# Minibinder variants against prolactin-inducible protein homolog

The target is the prolactin-inducible protein homolog from Sciuridae.

Target sequence: MRSLQLPFRAGPAALLLVLCLQLGFNKALENSRNVIDFDVDLPQRARANEEVTLKLKVQTELRECMVVKAHLQSNPQIEGSFNYKFTRCLCEDNPVTFFWDFQTNRTAKIAIVVDIINEKNICVEDISVTPNEANRYYTLRTLFIG

Starting binder sequence: SPLQLVFESGELTVRVADISEETWIEIFELAVKNGISKMIIYIDEMSDEEFFFVIMLLEDYYGIRAAFFRDN

The predicted pose of the binder on its target:
Amino acid sequence: MRSLQLPFRAGPAALLLVLCLQLGFNKALENSRNVIDFDVDLPQRARANEEVTLKLKVQTELRECMVVKAHLQSNPQIEGSFNYKFTRCLCEDNPVTFFWDFQTNRTAKIAIVVDIINEKNICVEDISVTPNEANRYYTLRTLFIG
Amino acid sequence: SPLQLVFESGELTVRVADISEETWIEIFELAVKNGISKMIIYIDEMSDEEFFFVIMLLEDYYGIRAAFFRDN
Repeated sequence: MRSLQLPFRAGPAALLLVLCLQLGFNKALENSRNVIDFDVDLPQRARANEEVTLKLKVQTELRECMVVKAHLQSNPQIEGSFNYKFTRCLCEDNPVTFFWDFQTNRTAKIAIVVDIINEKNICVEDISVTPNEANRYYTLRTLFIG
Repeated sequence: SPLQLVFESGELTVRVADISEETWIEIFELAVKNGISKMIIYIDEMSDEEFFFVIMLLEDYYGIRAAFFRDN
């Protein structure tokens, strides 16, 4: 492990606090539990204006429930139902699946984004957490046209 | 706004508020030099366009995976 100081002056106390948090002395903690696991089903290629389905299965390895909002971003922009945002309750042994049907006539880079949010009436009895690691996870894909 | 970087066990944690594209590149270059493959980015505000720029640069150019902690 190594601490580095940047030319823009990182605070020594802030560096020490973060290092202590990162080192963790949590004996019972499973060190590599993923907050969000992505399983993406998307064809590599499609013809122009051919309908494409992106299937996303999301799983957590945490022993918690979280409210997740799944959405897509692209460059170039893709119109229509591609832009719909889904909100679901995600729990350990209950992965959730999302579908987007769309079409485009241009090769696109697609970001598949899962946000962990504080929204009521999604998980049973509003039992949910916001994890300490992060609250936005993503993966990237390219859909080639032609 | 203060920039904070913490290197630990092959992971880089970044706390930023408002930085330029050039500063992002400097941070990512430093991450590569230190063998970082995963970053946690704490950021107060980031537009969708800025987010897409950052993740494309990380994944396509530097091969670094990131996750974000956006302010609530």

All structures and outcomes here are computational predictions, and none has been measured experimentally.

Step 1. Changing the binder's I to L at position 40, Y to R at position 42 and I to V at position 55 scores below the starting design. The shorter V55 still touches target Y138 but no longer reaches L140, and binder K38 loses its salt bridge to target E133. Either loss could contribute.

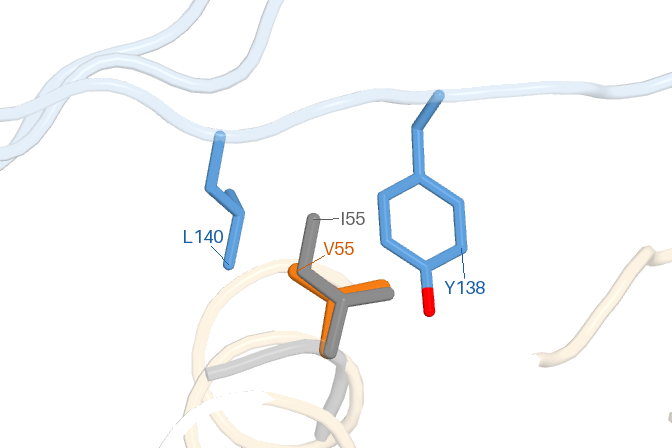
I to V at position 55 near target Y138 and L140, with the old side chain gray, the new one orange and target residues blue. These views use one predicted model apiece and draw its polar contacts as dashes; the text counts only contacts that most of the models share.

Step 2. D to E at position 60 scores far above the start and becomes the best design so far. Both acids pair with target K109 from binder helix 2, but the longer one may allow a better fit. The binder shifts, bringing its I43 against target R136 and its M56 against target L140, while giving up contacts with target E133.

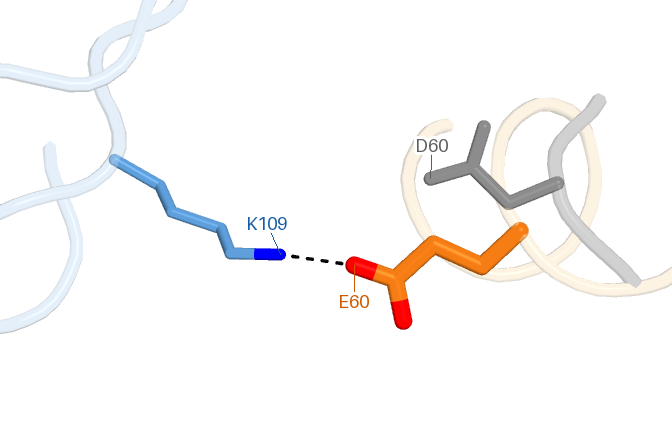
D to E at position 60 beside target K109.

Step 3. With E to Y at position 26, the variant scores about level with the best design so far and is not kept. Neither side chain at this helix 1 site makes a lasting target contact, which may be why it matters little.

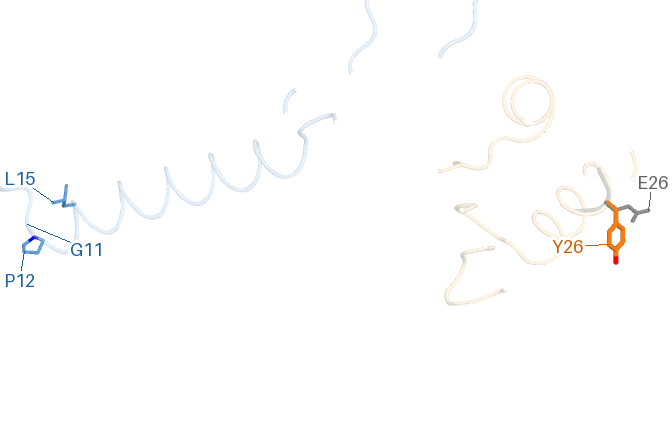
E to Y at position 26, with target G11, P12 and L15.

Step 4. Together, S to T at position 9, D to H at position 48 and F to Y at position 68 score far below the best design so far. Binder Y68 preserves the contacts with target N135, R136 and Y138, H48 adds a hydrogen bond to the target S74 backbone, and T9 stays off the interface. The contacts do not explain the drop.

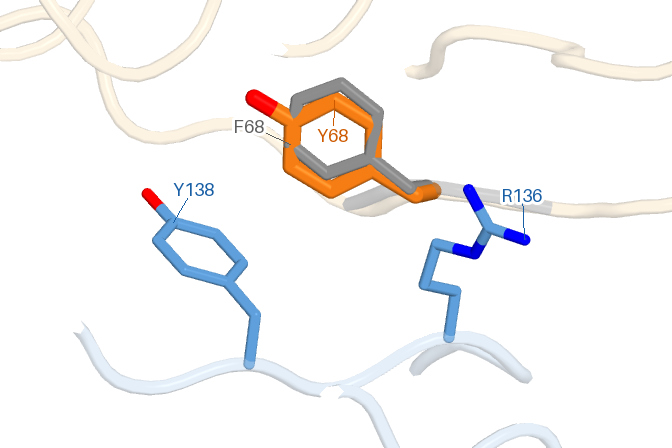
F to Y at position 68 near target R136 and Y138.

Step 5. F to S at position 51 and F to K at position 69 score above the best design so far, and both carry forward. Binder S51 trades packing against target R136 and Y138 for hydrogen bonds to Q73 and R136. On binder strand 4, K69 replaces ring contacts with hydrogen bonds to target N132. Polar groups plausibly suit these polar partners, though neither mutation is tested alone.

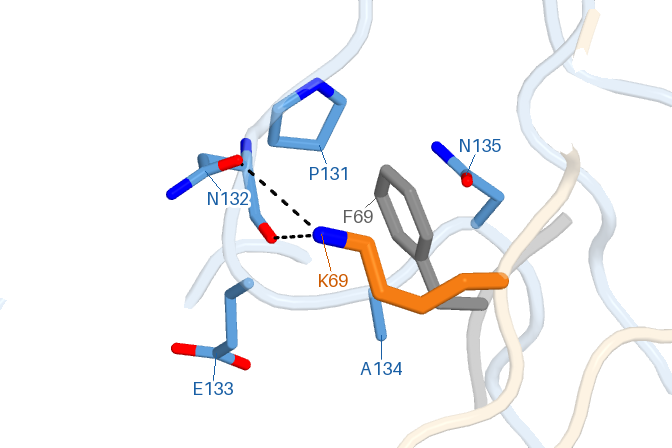
F to K at position 69 beside target residues P131 to N135.

Step 6. A variant with F to A at position 52 and L to A at position 58 scores far below the best design so far. It cannot be placed reliably on the target. Binder F52 had covered target Q73, S74, N75, K109, I110 and A111, whereas L58 only grazed target Y138, so removing the ring is the likelier cause.

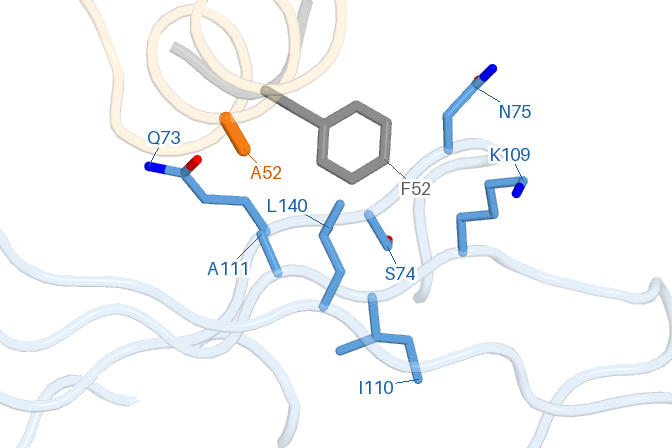
F to A at position 52, overlaid on the earlier pose near target Q73 to N75 and K109 to A111.

Step 7. Combining I to R at position 55 with L to Q at position 58 scores far below the best design so far. No dependable binding arrangement emerges. Binder I55 had rested against target Y138 and L140, a hydrophobic patch that probably accommodates a charge poorly, although Q58 may share the blame.

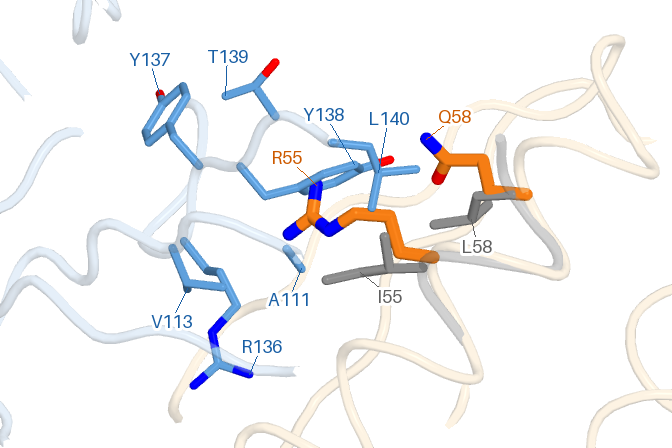
I to R at position 55 and L to Q at position 58, overlaid on the earlier pose near target Y138 and L140.

Step 8. On its own, F to V at position 68 scores far below the best design so far. The binder's placement becomes uncertain. Its F68 had made a backbone hydrogen bond with target N135 while laying its ring against R136 and Y138. Valine offers the same backbone groups and suits strands, so the missing ring seems to be the problem.

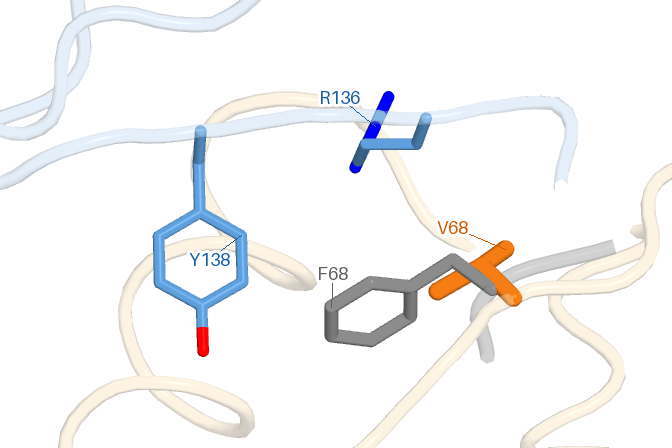
F to V at position 68, overlaid on the earlier pose beside target R136 and Y138.

Step 9. Reverting E to D at position 60 scores below the best design so far. The shorter acid loses the salt bridge to target K109, and neighbouring binder E59 loses its hydrogen bond and packing with target Y138. As in step 2, the extra reach of glutamate appears useful.

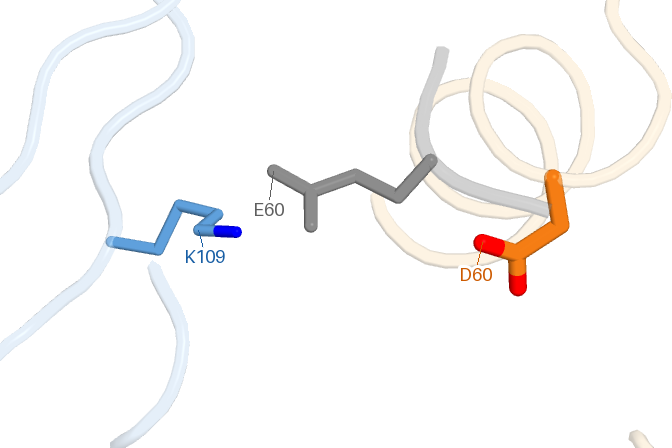
E to D at position 60 near target K109.

Step 10. The pair F to H at position 52 and R to A at position 70 scores far below the best design so far. The complex is no longer modelled with confidence. Histidine puts a smaller, more polar ring at a broad packing site, and alanine removes the side chain that lay against target I117 and N135. Their effects cannot be separated.

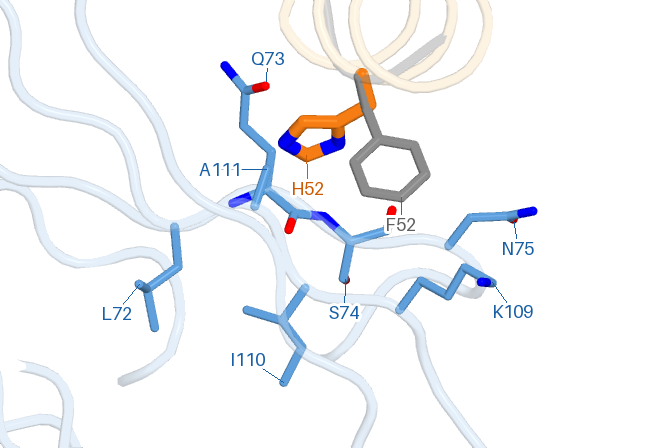
F to H at position 52, overlaid on the earlier pose near target L72 to N75 and K109 to A111.

Step 11. Mutating F to S at position 68 gives a variant that scores far below the best design so far. As with valine, there is no reliable pose. A small polar side chain presumably cannot replace the ring's broad contact with target R136 and Y138.

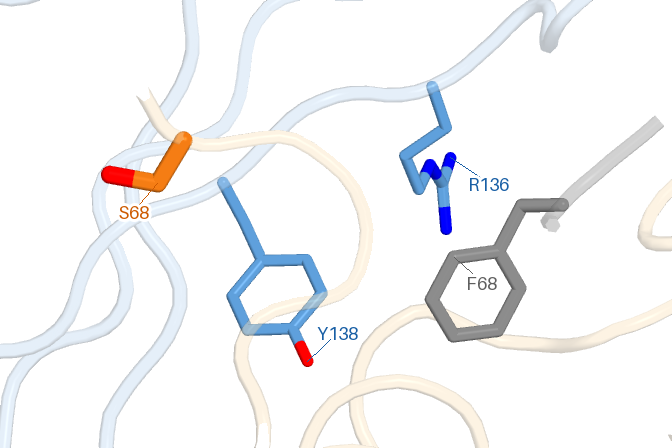
F to S at position 68, overlaid on the earlier pose beside target R136 and Y138.

Step 12. I to T at position 43, D to E at position 48 and K to L at position 69 jointly score far below the best design so far. The docking is uncertain. Previously, binder I43 touched target R136, D48 paired with target K85, and K69 hydrogen bonded to target N132. Leucine's side chain cannot make such bonds, but any of the mutations could be responsible.

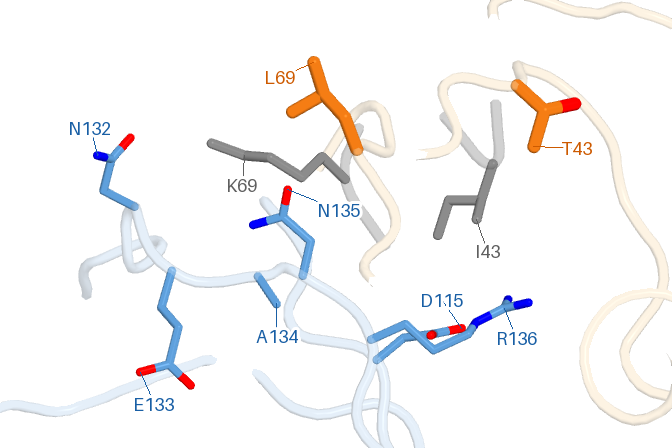
K to L at position 69 and I to T at position 43, overlaid on the earlier pose near target D115 and N132 to R136.

Step 13. With F to L at position 52, I to K at position 55 and F to W at position 68, the binder scores far below the best design so far. It finds no trustworthy placement. Less bulk against target A111, a charge beside target L140 and a larger ring against target R136 and Y138 could each disturb the packing.

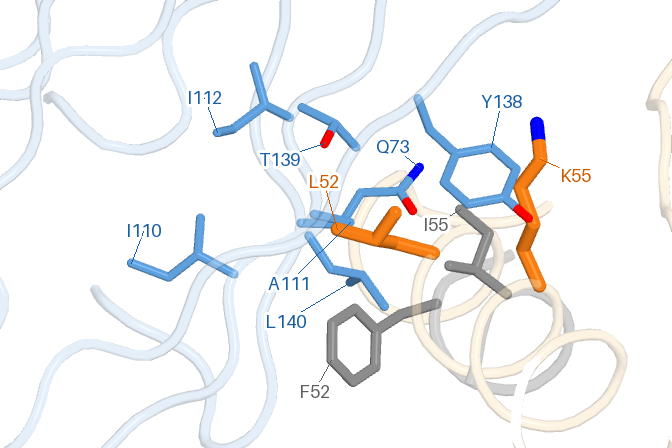
F to L at position 52 and I to K at position 55, overlaid on the earlier pose near target Q73, A111, Y138 and L140.

Step 14. Introducing E to I at position 49 and E to K at position 59 scores far below the best design so far. The binder adopts a different pose, with its I49 on the target patch around S74, N75 and A111 that F52 had covered. Binder K59 loses the glutamate's contacts with target Y138 and L140. The added hydrophobic side chain may encourage a competing orientation.

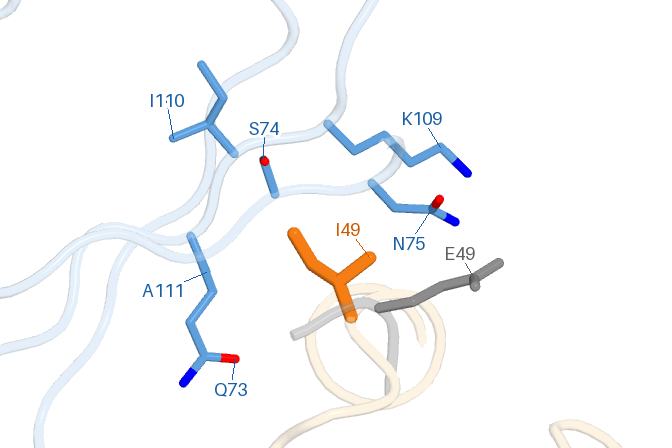
E to I at position 49 near target Q73 to N75 and K109 to A111.

Step 15. This step makes I to W at position 43, I to V at position 55 and R to L at position 70, and scores far below the best design so far. Binder W43 loses contact with target R136, though V55 retains target Y138 and L140 and L70 keeps the backbone bond to target N135. In the shifted pose, helix 2 loses polar links to target Q73 and K85, which may account for part of the fall.

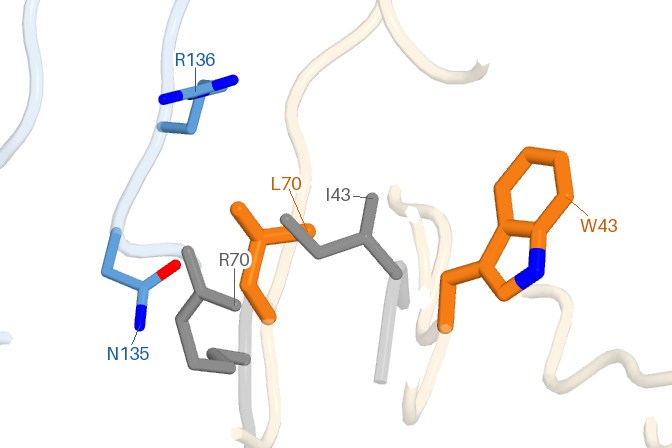
R to L at position 70 and I to W at position 43, with target N135 and R136.

Step 16. S to L at position 51, F to R at position 52 and E to F at position 59 score far below the best design so far. Binder L51 forfeits serine's hydrogen bonds, and R52 reaches only target Q73 and Q77. Binder F59 gains packing around target K109 and I110 but loses the bond to Y138. The new packing apparently cannot offset these losses.

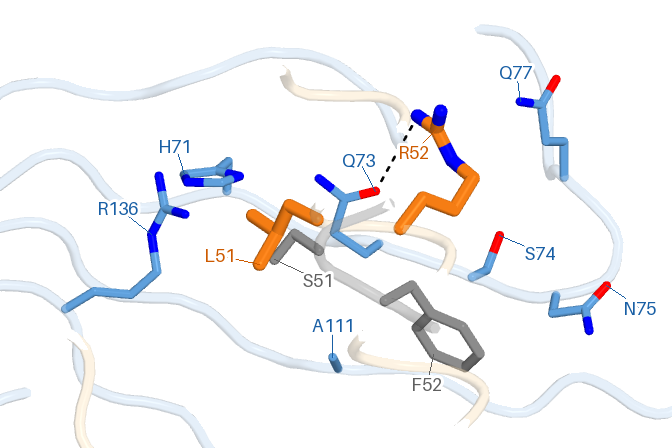
F to R at position 52 and S to L at position 51 near target Q73, Q77, A111 and R136.

Step 17. A design carrying D to E at position 48, M to W at position 56 and E to L at position 59 scores far below the best design so far. Binder E48 and L59 only skim their former partners, while W56 lies on target A111, V113 and Y138. Binder F53 takes over target Q73, S74 and N75 from F52, suggesting that the helix is reseated, perhaps by the bulky tryptophan.

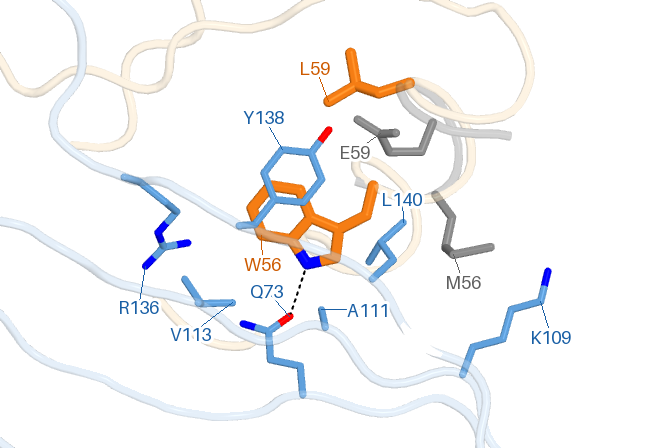
M to W at position 56 and E to L at position 59 near target A111, V113, Y138 and L140.

Step 18. The single mutation F to T at position 68 scores far below the best design so far. Binder T68 makes backbone hydrogen bonds with target N135 and R136 and touches Y138, but packing against R136 disappears and the binder sits differently. Backbone pairing seems insufficient without the ring.

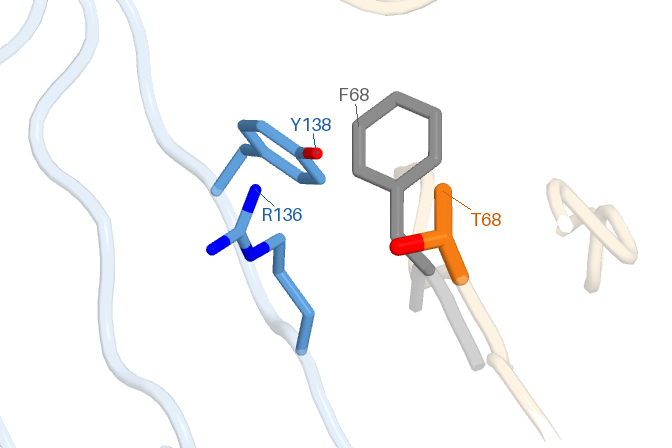
F to T at position 68 beside target R136 and Y138.

Step 19. Together, V to G at position 16, S to F at position 51 and Y to P at position 62 score above the best design so far, and all are kept. Binder F51 exchanges serine's hydrogen bonds for renewed packing against target R136 and Y138, and D48 gains a hydrogen bond to target Q73 while losing K85. Binder loop positions 16 and 62 have no persistent target contact before or after, so any effect is probably indirect. No one mutation can take the credit.

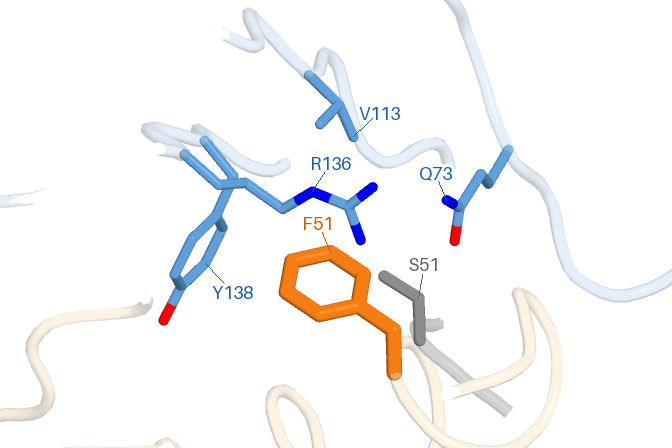
S to F at position 51 near target Q73, V113, R136 and Y138.

The step 19 design is the best overall and scores far above the start, with a confidently predicted interface. It differs from the start by G16, E60, P62 and K69.

Final binder sequence: SPLQLVFESGELTVRGADISEETWIEIFELAVKNGISKMIIYIDEMSDEEFFFVIMLLEEYPGIRAAFKRDN

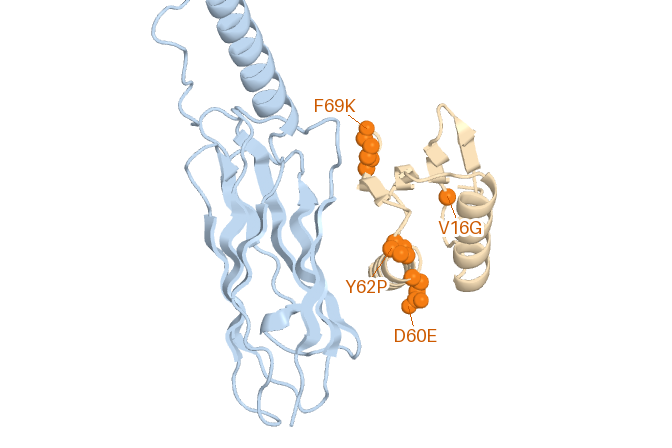
The final complex, with the target pale blue, the binder pale orange and side chains that differ from the start as orange spheres.

The predictions favor a binder that presents a hydrophobic helix face and an adjoining strand. On the helix, F52 covers target Q73 to N75, K109 and A111, while I55 and M56 between them meet target Y138, L140 and K109. On the strand, F68 pairs with the backbone of target N135 and R136 and rests against Y138. Its ring has the clearest support, since V, S and T each score far below it.

Around this core, the predictions prefer E over D at binder position 60, although its salt bridge to target K109 is not a steady feature of the final model. The best design also has polar links from D48 to target Q73, K69 to target N132 and R70 to target D115. Both F and S at position 51 appear in improved designs, so that choice remains open.

For predicted binding, avoid small side chains at binder position 68. On the weaker evidence of combined mutations, also avoid replacing F52 or E59, putting a positive charge at position 55, and adding hydrophobic bulk at positions 49 or 56 that could reseat the helix.